How does a small protein hold on to a surface that combines backbone hydrogen-bonding groups, oily side chains and scattered charges? Each polar group it covers needs a partner to replace water, and each nonpolar patch needs a matching shape. That was the problem posed by this site on the bacterial protein PstB1.

The target sequence: MLTNSNPHSTGTVLKVDKADIYYGNYRAVRDVSIDIPKNRVTAFIGPSGCGKSTILRCFNRLNDLIHGFRIDGKVFYHNQDIYSQEVDPVEVRKCIGMVFQRPNPFPKSIYDNVVYGARLNGYKGDLDELVETSLRRAALWEEVKDKLKESGFSLSGGQQQRLCIARTIAAQPEVLLMDEPCSALDSIQFQL

The starting 64-residue minibinder: EDDFEENGFKVVSFEVVEDDDGRRLRPVDDDDEDVDFDALLAAFIALLGPNRTVLTASLRYRLR

The two are predicted to dock like this:
């Protein structure tokens, strides 16, 4: 029961409730409770190694892939504990998109990178329009509009990160997670 | 329950506002108006548009 709408206007879309997070015997995060408001930008701000990324990655369950990962406490997306046995992580990731610190384009064209998730999610609209809109929002359209069939790997690192951002936006997630995306932003700054 | 900062990071929320000649971030809580969010990241996130939920991890900010 994952949804992109909240008719109650409660203002909370993600919640961590008394979470302790472990990698093996190491407790990376201690007794954290956080409410994340809907339709807002929320930043975890602090030094490296303080647990920011660990908590961020709980919301799309990427930490499940790490050996020894364990969480005590609850993590909610709209009132659903996303770590309950009945929740499929693949369904969570359709609603909660992720942009990593390092670019990770697929071995596909720029065009095919952008539409990948939208197609998996059953998007029925105009794909050409979706590609243009998504690349414009990631500040990449003007740089690649004449080479959409070229490989995403042909782009610079900064362009590759903006391509990954466009891909995530195009899938129309309710929540966008961004894990220290600063390398992509250096390219935007030079163009502004 | 408890002090999120005991793990070494702060949680600050912003809204996207559209005025002047574009979009920018404004702290939701007036007590956070001195928190200086990385300007380049803030500008990029504002370009993504209003009415979108973004959660980000940022290395540093400047307190005022």
């Amino acid at each position: 029961m994952l949804t992109n709408s909240n008719p109650h206007s409660t203002g909370t879309v993600l919640k961590v409730d008394k979470a302790d997070i472990y990698y093996g015997n190491y407790r990376a995060v201690r007794d954290v409770s956080i409410d994340i408001p809907k339709n807002r930008v929320t930043a975890f701000i602090g030094p490296s190694g303080c647990g920011k990324s660990t908590i961020l990655r709980c919301f799309n369950r990427l930490n499940d892939l790490i050996h020894g990962f364990r969480i005590d406490g609850k993590v909610f997306y709209h009132n659903q504990d996303i770590y309950s046995q009945e929740v499929d992580p693949v369904e969570v990731r359709k609603c909660i998109g992720m942009v990593f610190q390092r670019p990770n384009p697929f071995p596909k064209s720029i065009y095919d990178n952008v539409v990948y998730g939208a197609r998996l999610n059953g998007y029925k609209g105009d794909l050409d329009e979706l590609v243009e809109t998504s690349l414009r929002r990631a500040a990449l359209w003007e740089e690649v509009k004449d080479k959409l069939k070229e490989s995403g790997f042909s782009l610079s690192g900064g362009q590759q990160q903006r391509l990954c951002i466009a891909r995530t936006i195009a899938a129309q997630p309710e929540v966008l997670l961004m894990d220290e995306p600063c390398s992509a932003l250096d390219s935007i700054q030079f163009q502004l | 329950e408890d002090d999120f900062e005991e793990n070494g990071f702060k949680v600050v929320s912003f809204e996207v506002v559209e005025d002047d000649d574009g979009r920018r971030l404004r702290p939701v809580d007036d007590d956070d108006e001195d928190v200086d969010f990385d300007a380049l990241l803030a500008a990029f996130i504002a370009l993504l548009g209003p009415n979108r939920t973004v959660l980000t991890a940022s290395l540093r900010y400047r307190l005022r």

Every structure here was computed, and every verdict on binding was a prediction from a modelled interface, with nothing measured.

At the start, binder residues 53–57 formed a strand between two target strands, while residues 10–14 paired with target V41–I45. Each round altered the best design so far, which I will call the template.

## Round 1: L41R, T56I, S58V

Binder L41 lay against target P181 and L185, while T56 and S58 made backbone hydrogen bonds along target T42–G46. With the three substitutions, predicted affinity was lower. R41 only grazed target Q189, and the pose moved, with I56 and V58 taking over the backbone partners of binder residues 55 and 57. The strand had apparently slipped by one residue, though no single substitution could be blamed.

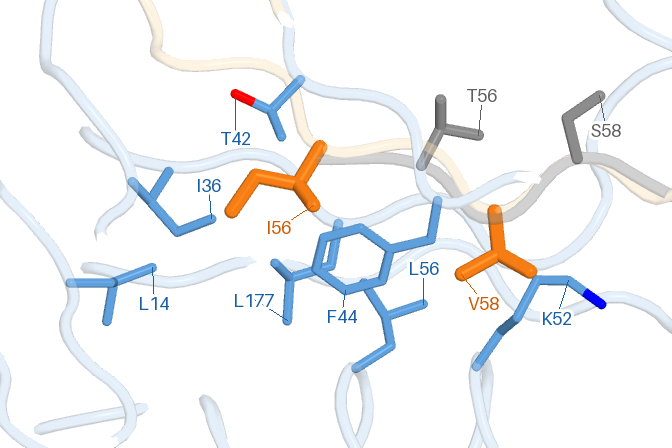
T56I and S58V near target F44, K52 and L56, with old side chains gray, new ones orange and target residues blue. In every panel, a dashed line is a polar contact in that particular model; the description keeps to bonds found in a majority of the models.

## Round 2: L40R, V54I, L59P

Binder L40 touched target L185 and Q189, V54 touched target V41 and M178, and L59 touched target P47 and S48. Predicted binding improved, and all three substitutions entered the template. Binder R40 hydrogen-bonded to the backbone of target L185, I54 additionally reached target L176, and P59 met target E180. Isoleucine may have filled the space better while keeping valine's preference for strands, but its contribution was not isolated.

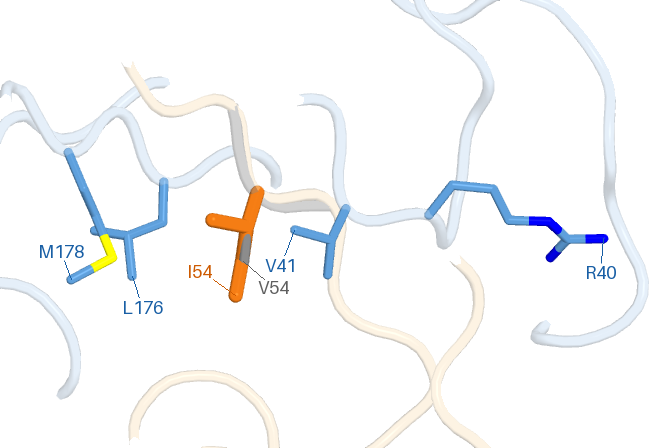
V54I among target V41, L176 and M178.

## Round 3: E6R, G8I, L48E

All three binder residues made only light contact: E6 with target R30, G8 around target P47, and L48 with a patch including target I165, I169 and L176. The combination was expected to hurt binding. R6 had no stable partner, I8 remained peripheral, and E48 lay against target I169. A carboxylate in such nonpolar surroundings was a plausible cost.

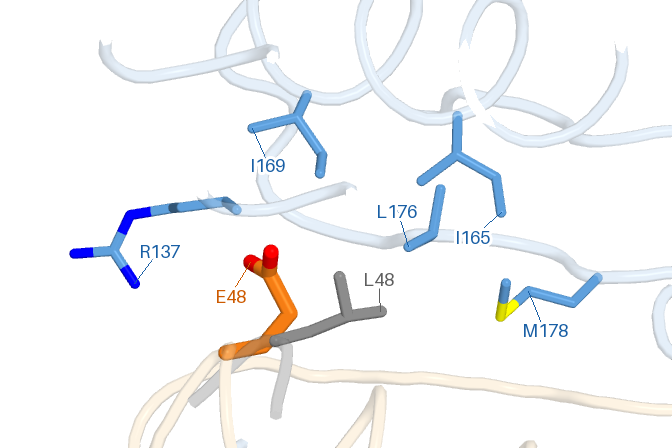
L48E beside target R137, I165 and I169.

## Round 4: N7R, F9Y, N51I

Binder N7 hydrogen-bonded to the backbone of target R30, F9 nestled among target I34, F44, C50, K52 and I55, and N51 brushed target N39. Predicted binding was reduced. Although I51 found target I169 and L176, R7 lost its hold and Y9 kept only target C50. Those losses may have outweighed the new packing.

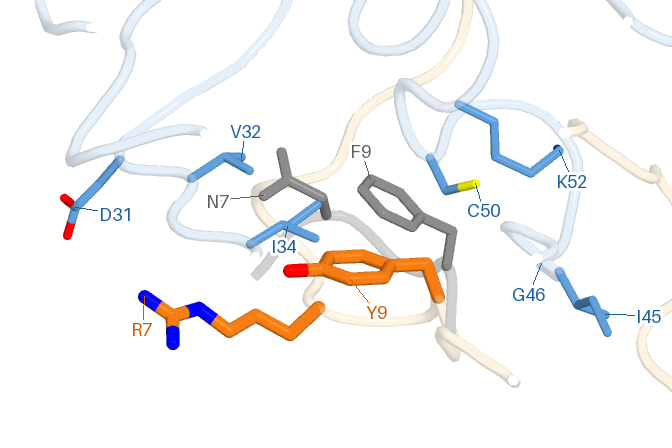
F9Y and N7R near target V32, I34 and C50.

## Round 5: R52I, T56I, S58N

Binder R52 paired with the backbone of target R40 but sat near the like-charged target R137. T56 touched target A43 and M178, and S58 paired with target F44. Predicted affinity was higher, making this the new template.

I52 made only glancing contacts, I56 kept its strand pairing and added target P181, and N58 hydrogen-bonded to target K52. Less repulsion, more nonpolar packing and the new hydrogen bond could each have contributed. T56I had also appeared in round 1, so the same substitution could fare differently in different company.

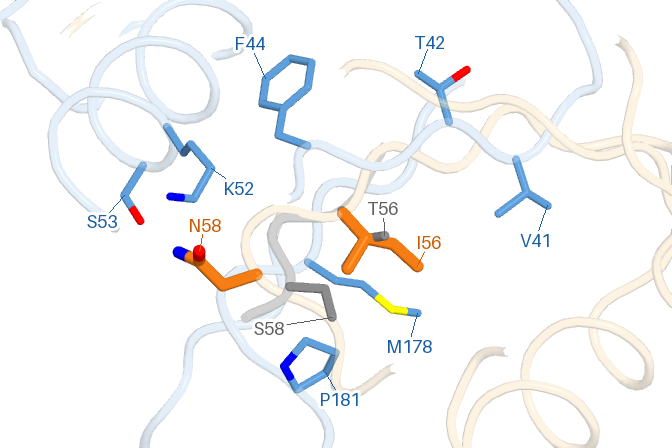
T56I and S58N with target K52, M178 and P181.

## Round 6: V11M

Binder V11 rested on target I34 and F44. Methionine left predicted binding essentially unchanged, so valine stayed. M11 exchanged target I34 for T42, apparently an even trade.

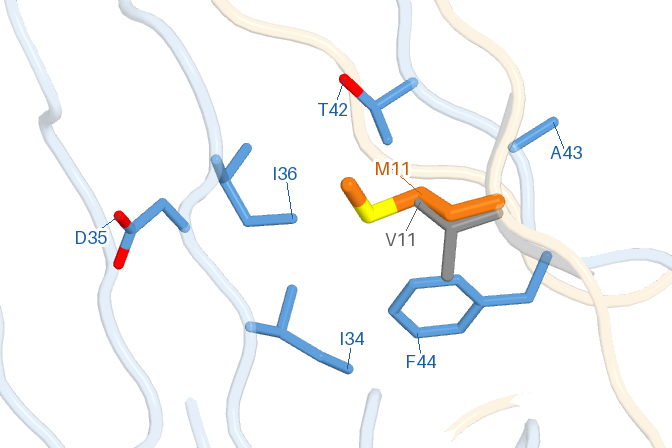
V11M near target I34, T42 and F44.

## Round 7: N7E, F9Y, R40S

Binder N7 and R40 hydrogen-bonded to the backbones of target R30 and D186, respectively, and F9 touched target I34, F44 and K52. Predicted affinity was about the same, and the template stood. Both hydrogen bonds disappeared, while Y9 lay against target V32, I34 and K52. Neither bond seemed essential, and tyrosine looked tolerable when its ring stayed packed.

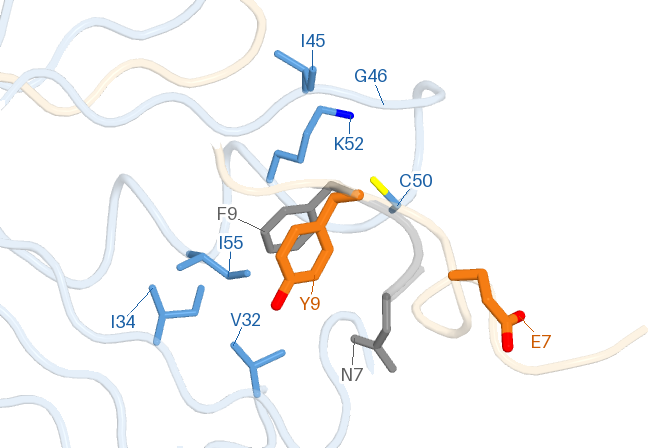
F9Y and N7E near target V32, I34 and K52.

## Round 8: N51D, T53V, R60K

Binder N51 skimmed target N39, T53 hydrogen-bonded to that residue's backbone, and R60 formed a salt bridge with target D186. These conservative-looking substitutions lowered predicted affinity. D51 grazed target R137, V53 kept its strand pairing but lost the bond to target N39, and K60 had no lasting contact. Valine mimics threonine's shape without its hydroxyl, and lysine lacks arginine's broad guanidinium group, so either difference may have mattered.

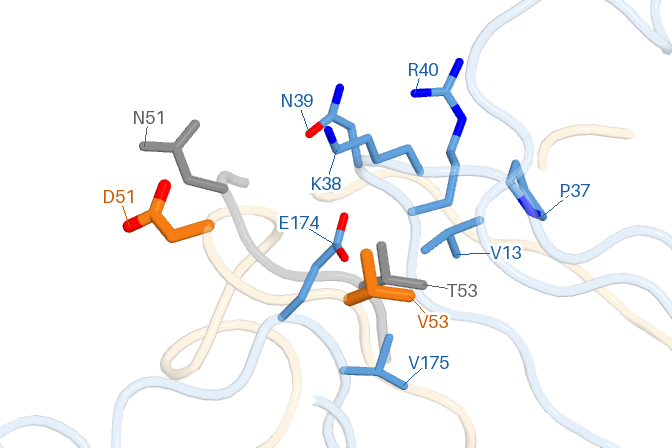
T53V and N51D near target V13, N39 and V175.

## Round 9: F9Y, T53F, Y61Q

Binder F9 lay on target I34, F44 and K52, T53 paired with target E174 and L176, and Y61 touched target I45. Predicted binding was sharply reduced. In a shifted pose, F53 paired with target R40 instead, Y9 touched target C50 and K52, and Q61 disengaged. Since round 7 had tolerated F9Y, the bulky ring at 53 and the lost ring at 61 were likelier causes.

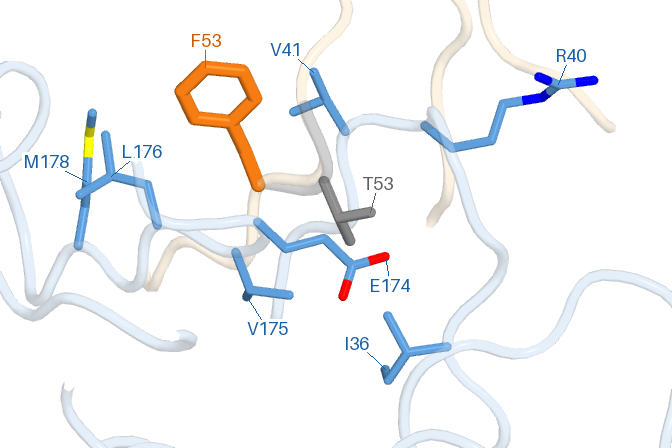
T53F among target R40, V175 and L176.

## Round 10: L48F, I54A, Y61F

The backbone of binder L48 hydrogen-bonded to target R137, I54 touched target V41, and Y61 touched target I45. Predicted affinity came out lower. F48 spread over target I165, I169 and their neighbours, and F61 moved to target C182, but A54 kept only its backbone bonds. Extra packing from the helix perhaps could not replace what the strands gave up.

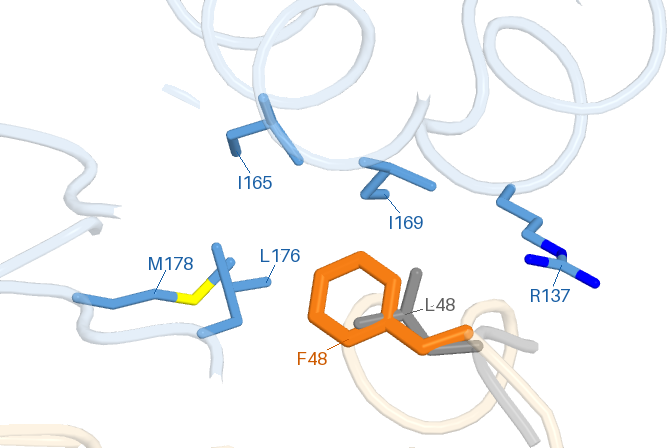
L48F with target I165, I169 and M178.

## Round 11: I56E

Binder I56 sat against target A43, M178 and P181. With this substitution alone, predicted affinity was far lower. E56 retained the backbone bonds but lost target P181, and the distant salt bridge from binder E15 to target R40 vanished too. This position had accepted threonine and isoleucine, so the likely penalty was stripping water from a charge among nonpolar neighbours.

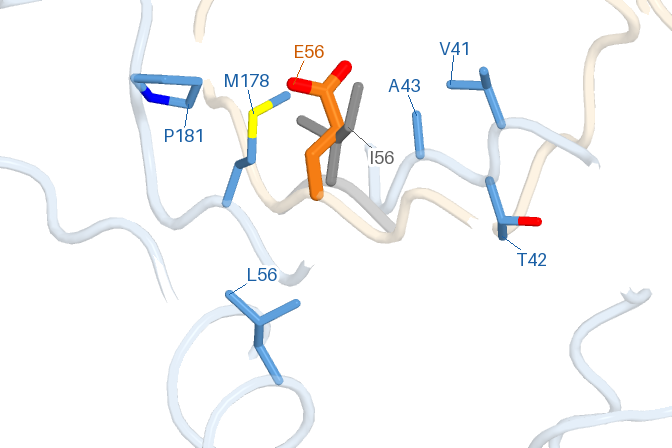
I56E among target A43, M178 and P181.

## Round 12: D38S

Binder D38, in a loop, had no persistent target partner. Serine there was expected to hurt binding. S38 brushed target D186, while binder K10, V12 and E15 lost contacts elsewhere. The local contacts did not explain the result.

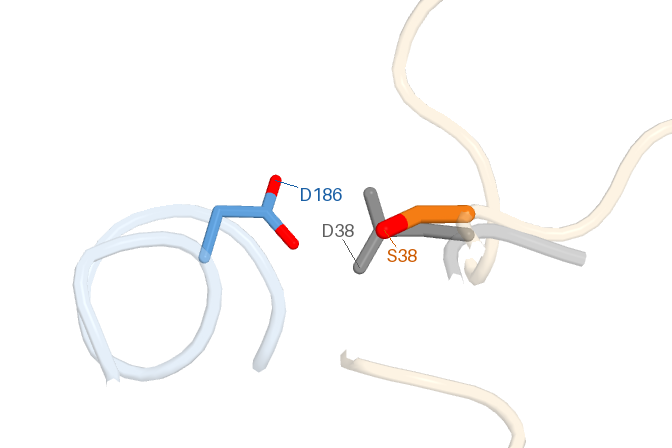
D38S near target D186.

## Round 13: P50Q

Binder P50, in the loop before the central strand, scarcely reached target N39. Glutamine reduced predicted binding. Q50 made no stable contact, which explained little, although proline's ring may have been holding the loop in a useful shape.

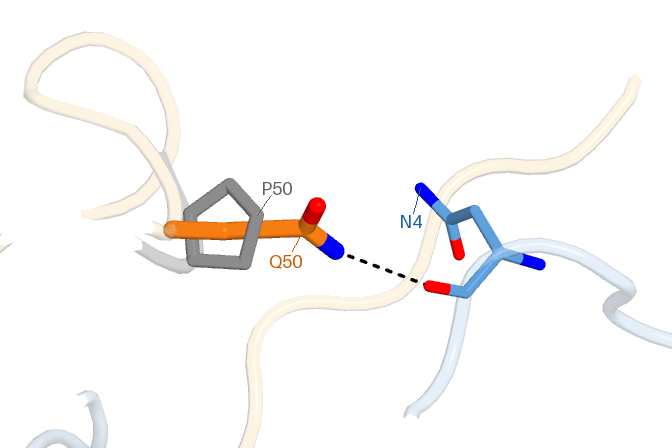
P50Q with target N4.

## Round 14: I52R, I54A, I56E

Binder I52 lay loosely near target N39 and P173, I54 touched target V41, and I56 touched target A43, M178 and P181. Predicted binding was greatly reduced. The variant could not be placed reliably, so its contacts were unknown. I56E had been damaging alone, and removing two more isoleucines may have compounded that.

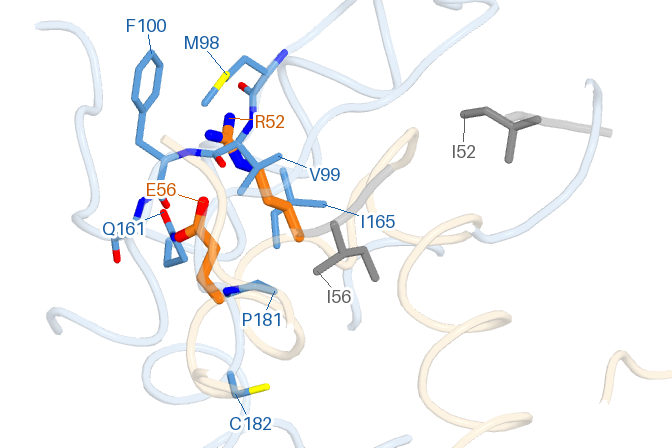
I56E and I52R, with the variant laid onto the template's pose, near target F100, I165 and P181.

## Round 15: K10R

Binder K10 paired with the backbone of target I45 and leaned against that residue. Arginine was expected to help binding, and it joined the template. R10 made the same contacts, leaving the gain without an evident explanation.

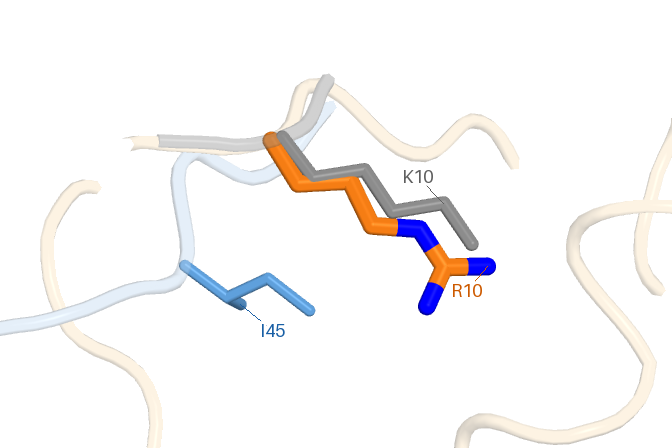
K10R beside target I45.

## Round 16: D3S, L41F, L47A

Binder D3 grazed target R30, L41 grazed target P181 and L185, and L47 rested on target R137 and A139. Predicted binding was about unchanged, so none was kept. S3 stayed peripheral, F41 settled onto target P181, C182 and L185, and A47 lost contact. Gains and losses along the helix may have cancelled.

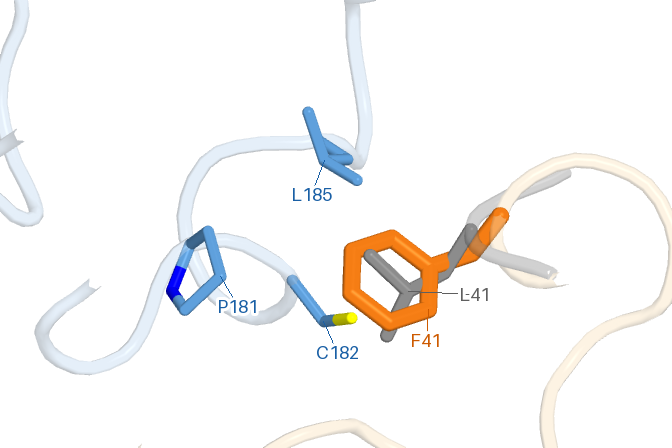
L41F against target P181, C182 and L185.

## Round 17: P50L

Binder P50 still only skimmed target N39. With leucine, predicted affinity was much lower. L50 reached target L176, but binder N7, F9 and L48 each lost some packing. Both polar and nonpolar replacements had now fared worse, suggesting that proline mattered through backbone shape.

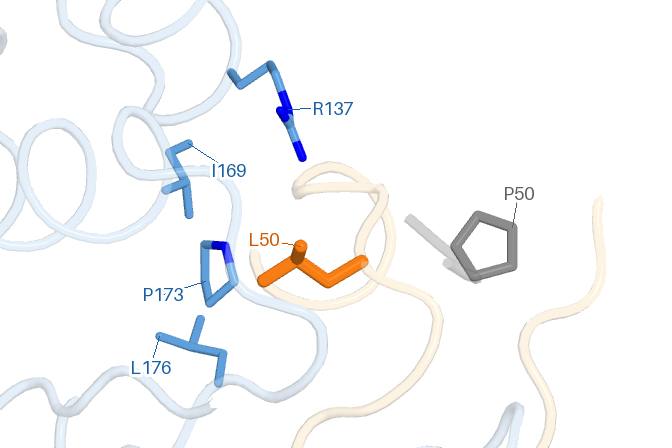
P50L near target I169 and L176, with the old binder laid onto the new pose.

## Round 18: E6I

Binder E6 had no steady partner in this template. Isoleucine made little difference to predicted affinity and was not retained. I6 met target V32, a gain perhaps offset by packing lost at binder L47 and L48.

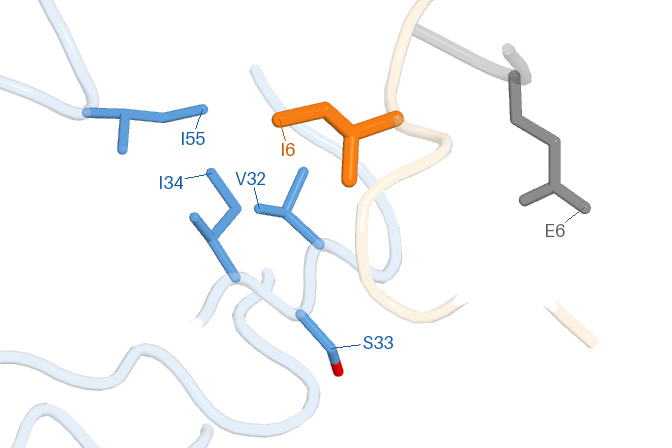
E6I near target V32 and I34, with the old binder laid onto the new pose.

## What the predictions favored

The best design came from round 15 and carried K10R, L40R, R52I, V54I, T56I, S58N and L59P. Its predicted affinity was far higher than the starting design's, and its interface was modelled with confidence.

Its sequence: EDDFEENGFRVVSFEVVEDDDGRRLRPVDDDDEDVDFDARLAAFIALLGPNITILIANPRYRLR

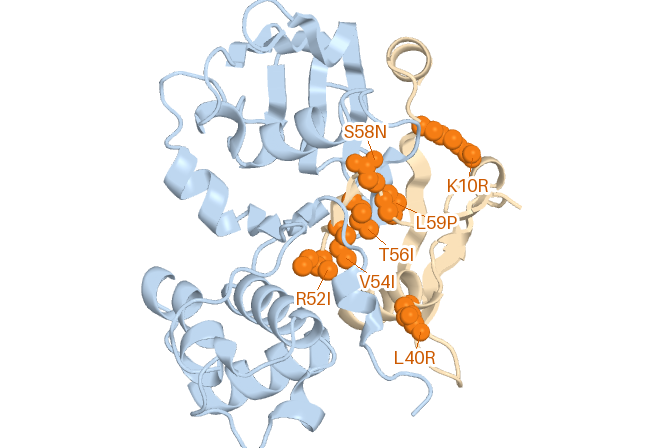
The final complex, with the target pale blue, the binder pale orange and side chains that differ from the start as orange spheres.

The predictions favored a binder strand hydrogen-bonded to the target along both edges. It carried threonine at 53 for the backbone of target N39, then nonpolar I54, L55 and I56 against target V41, F44, M178 and P181. Polar contacts followed, from binder N58 to target K52 and from binder R60 to target D186, though neither was tested alone.

Around that core, binder F9, V11 and V12 covered nonpolar surface including target I34 and I45, while binder F44 and L48 met target I165 and I169. Single substitutions supported arginine at binder position 10, aspartate at 38 and proline at 50.

The clearest things to avoid were glutamate at 56 and replacing that proline. With less certainty, because the substitutions came in groups, the predictions also disfavored a bulky ring at 53, alanine at 54 and a negative charge at 48.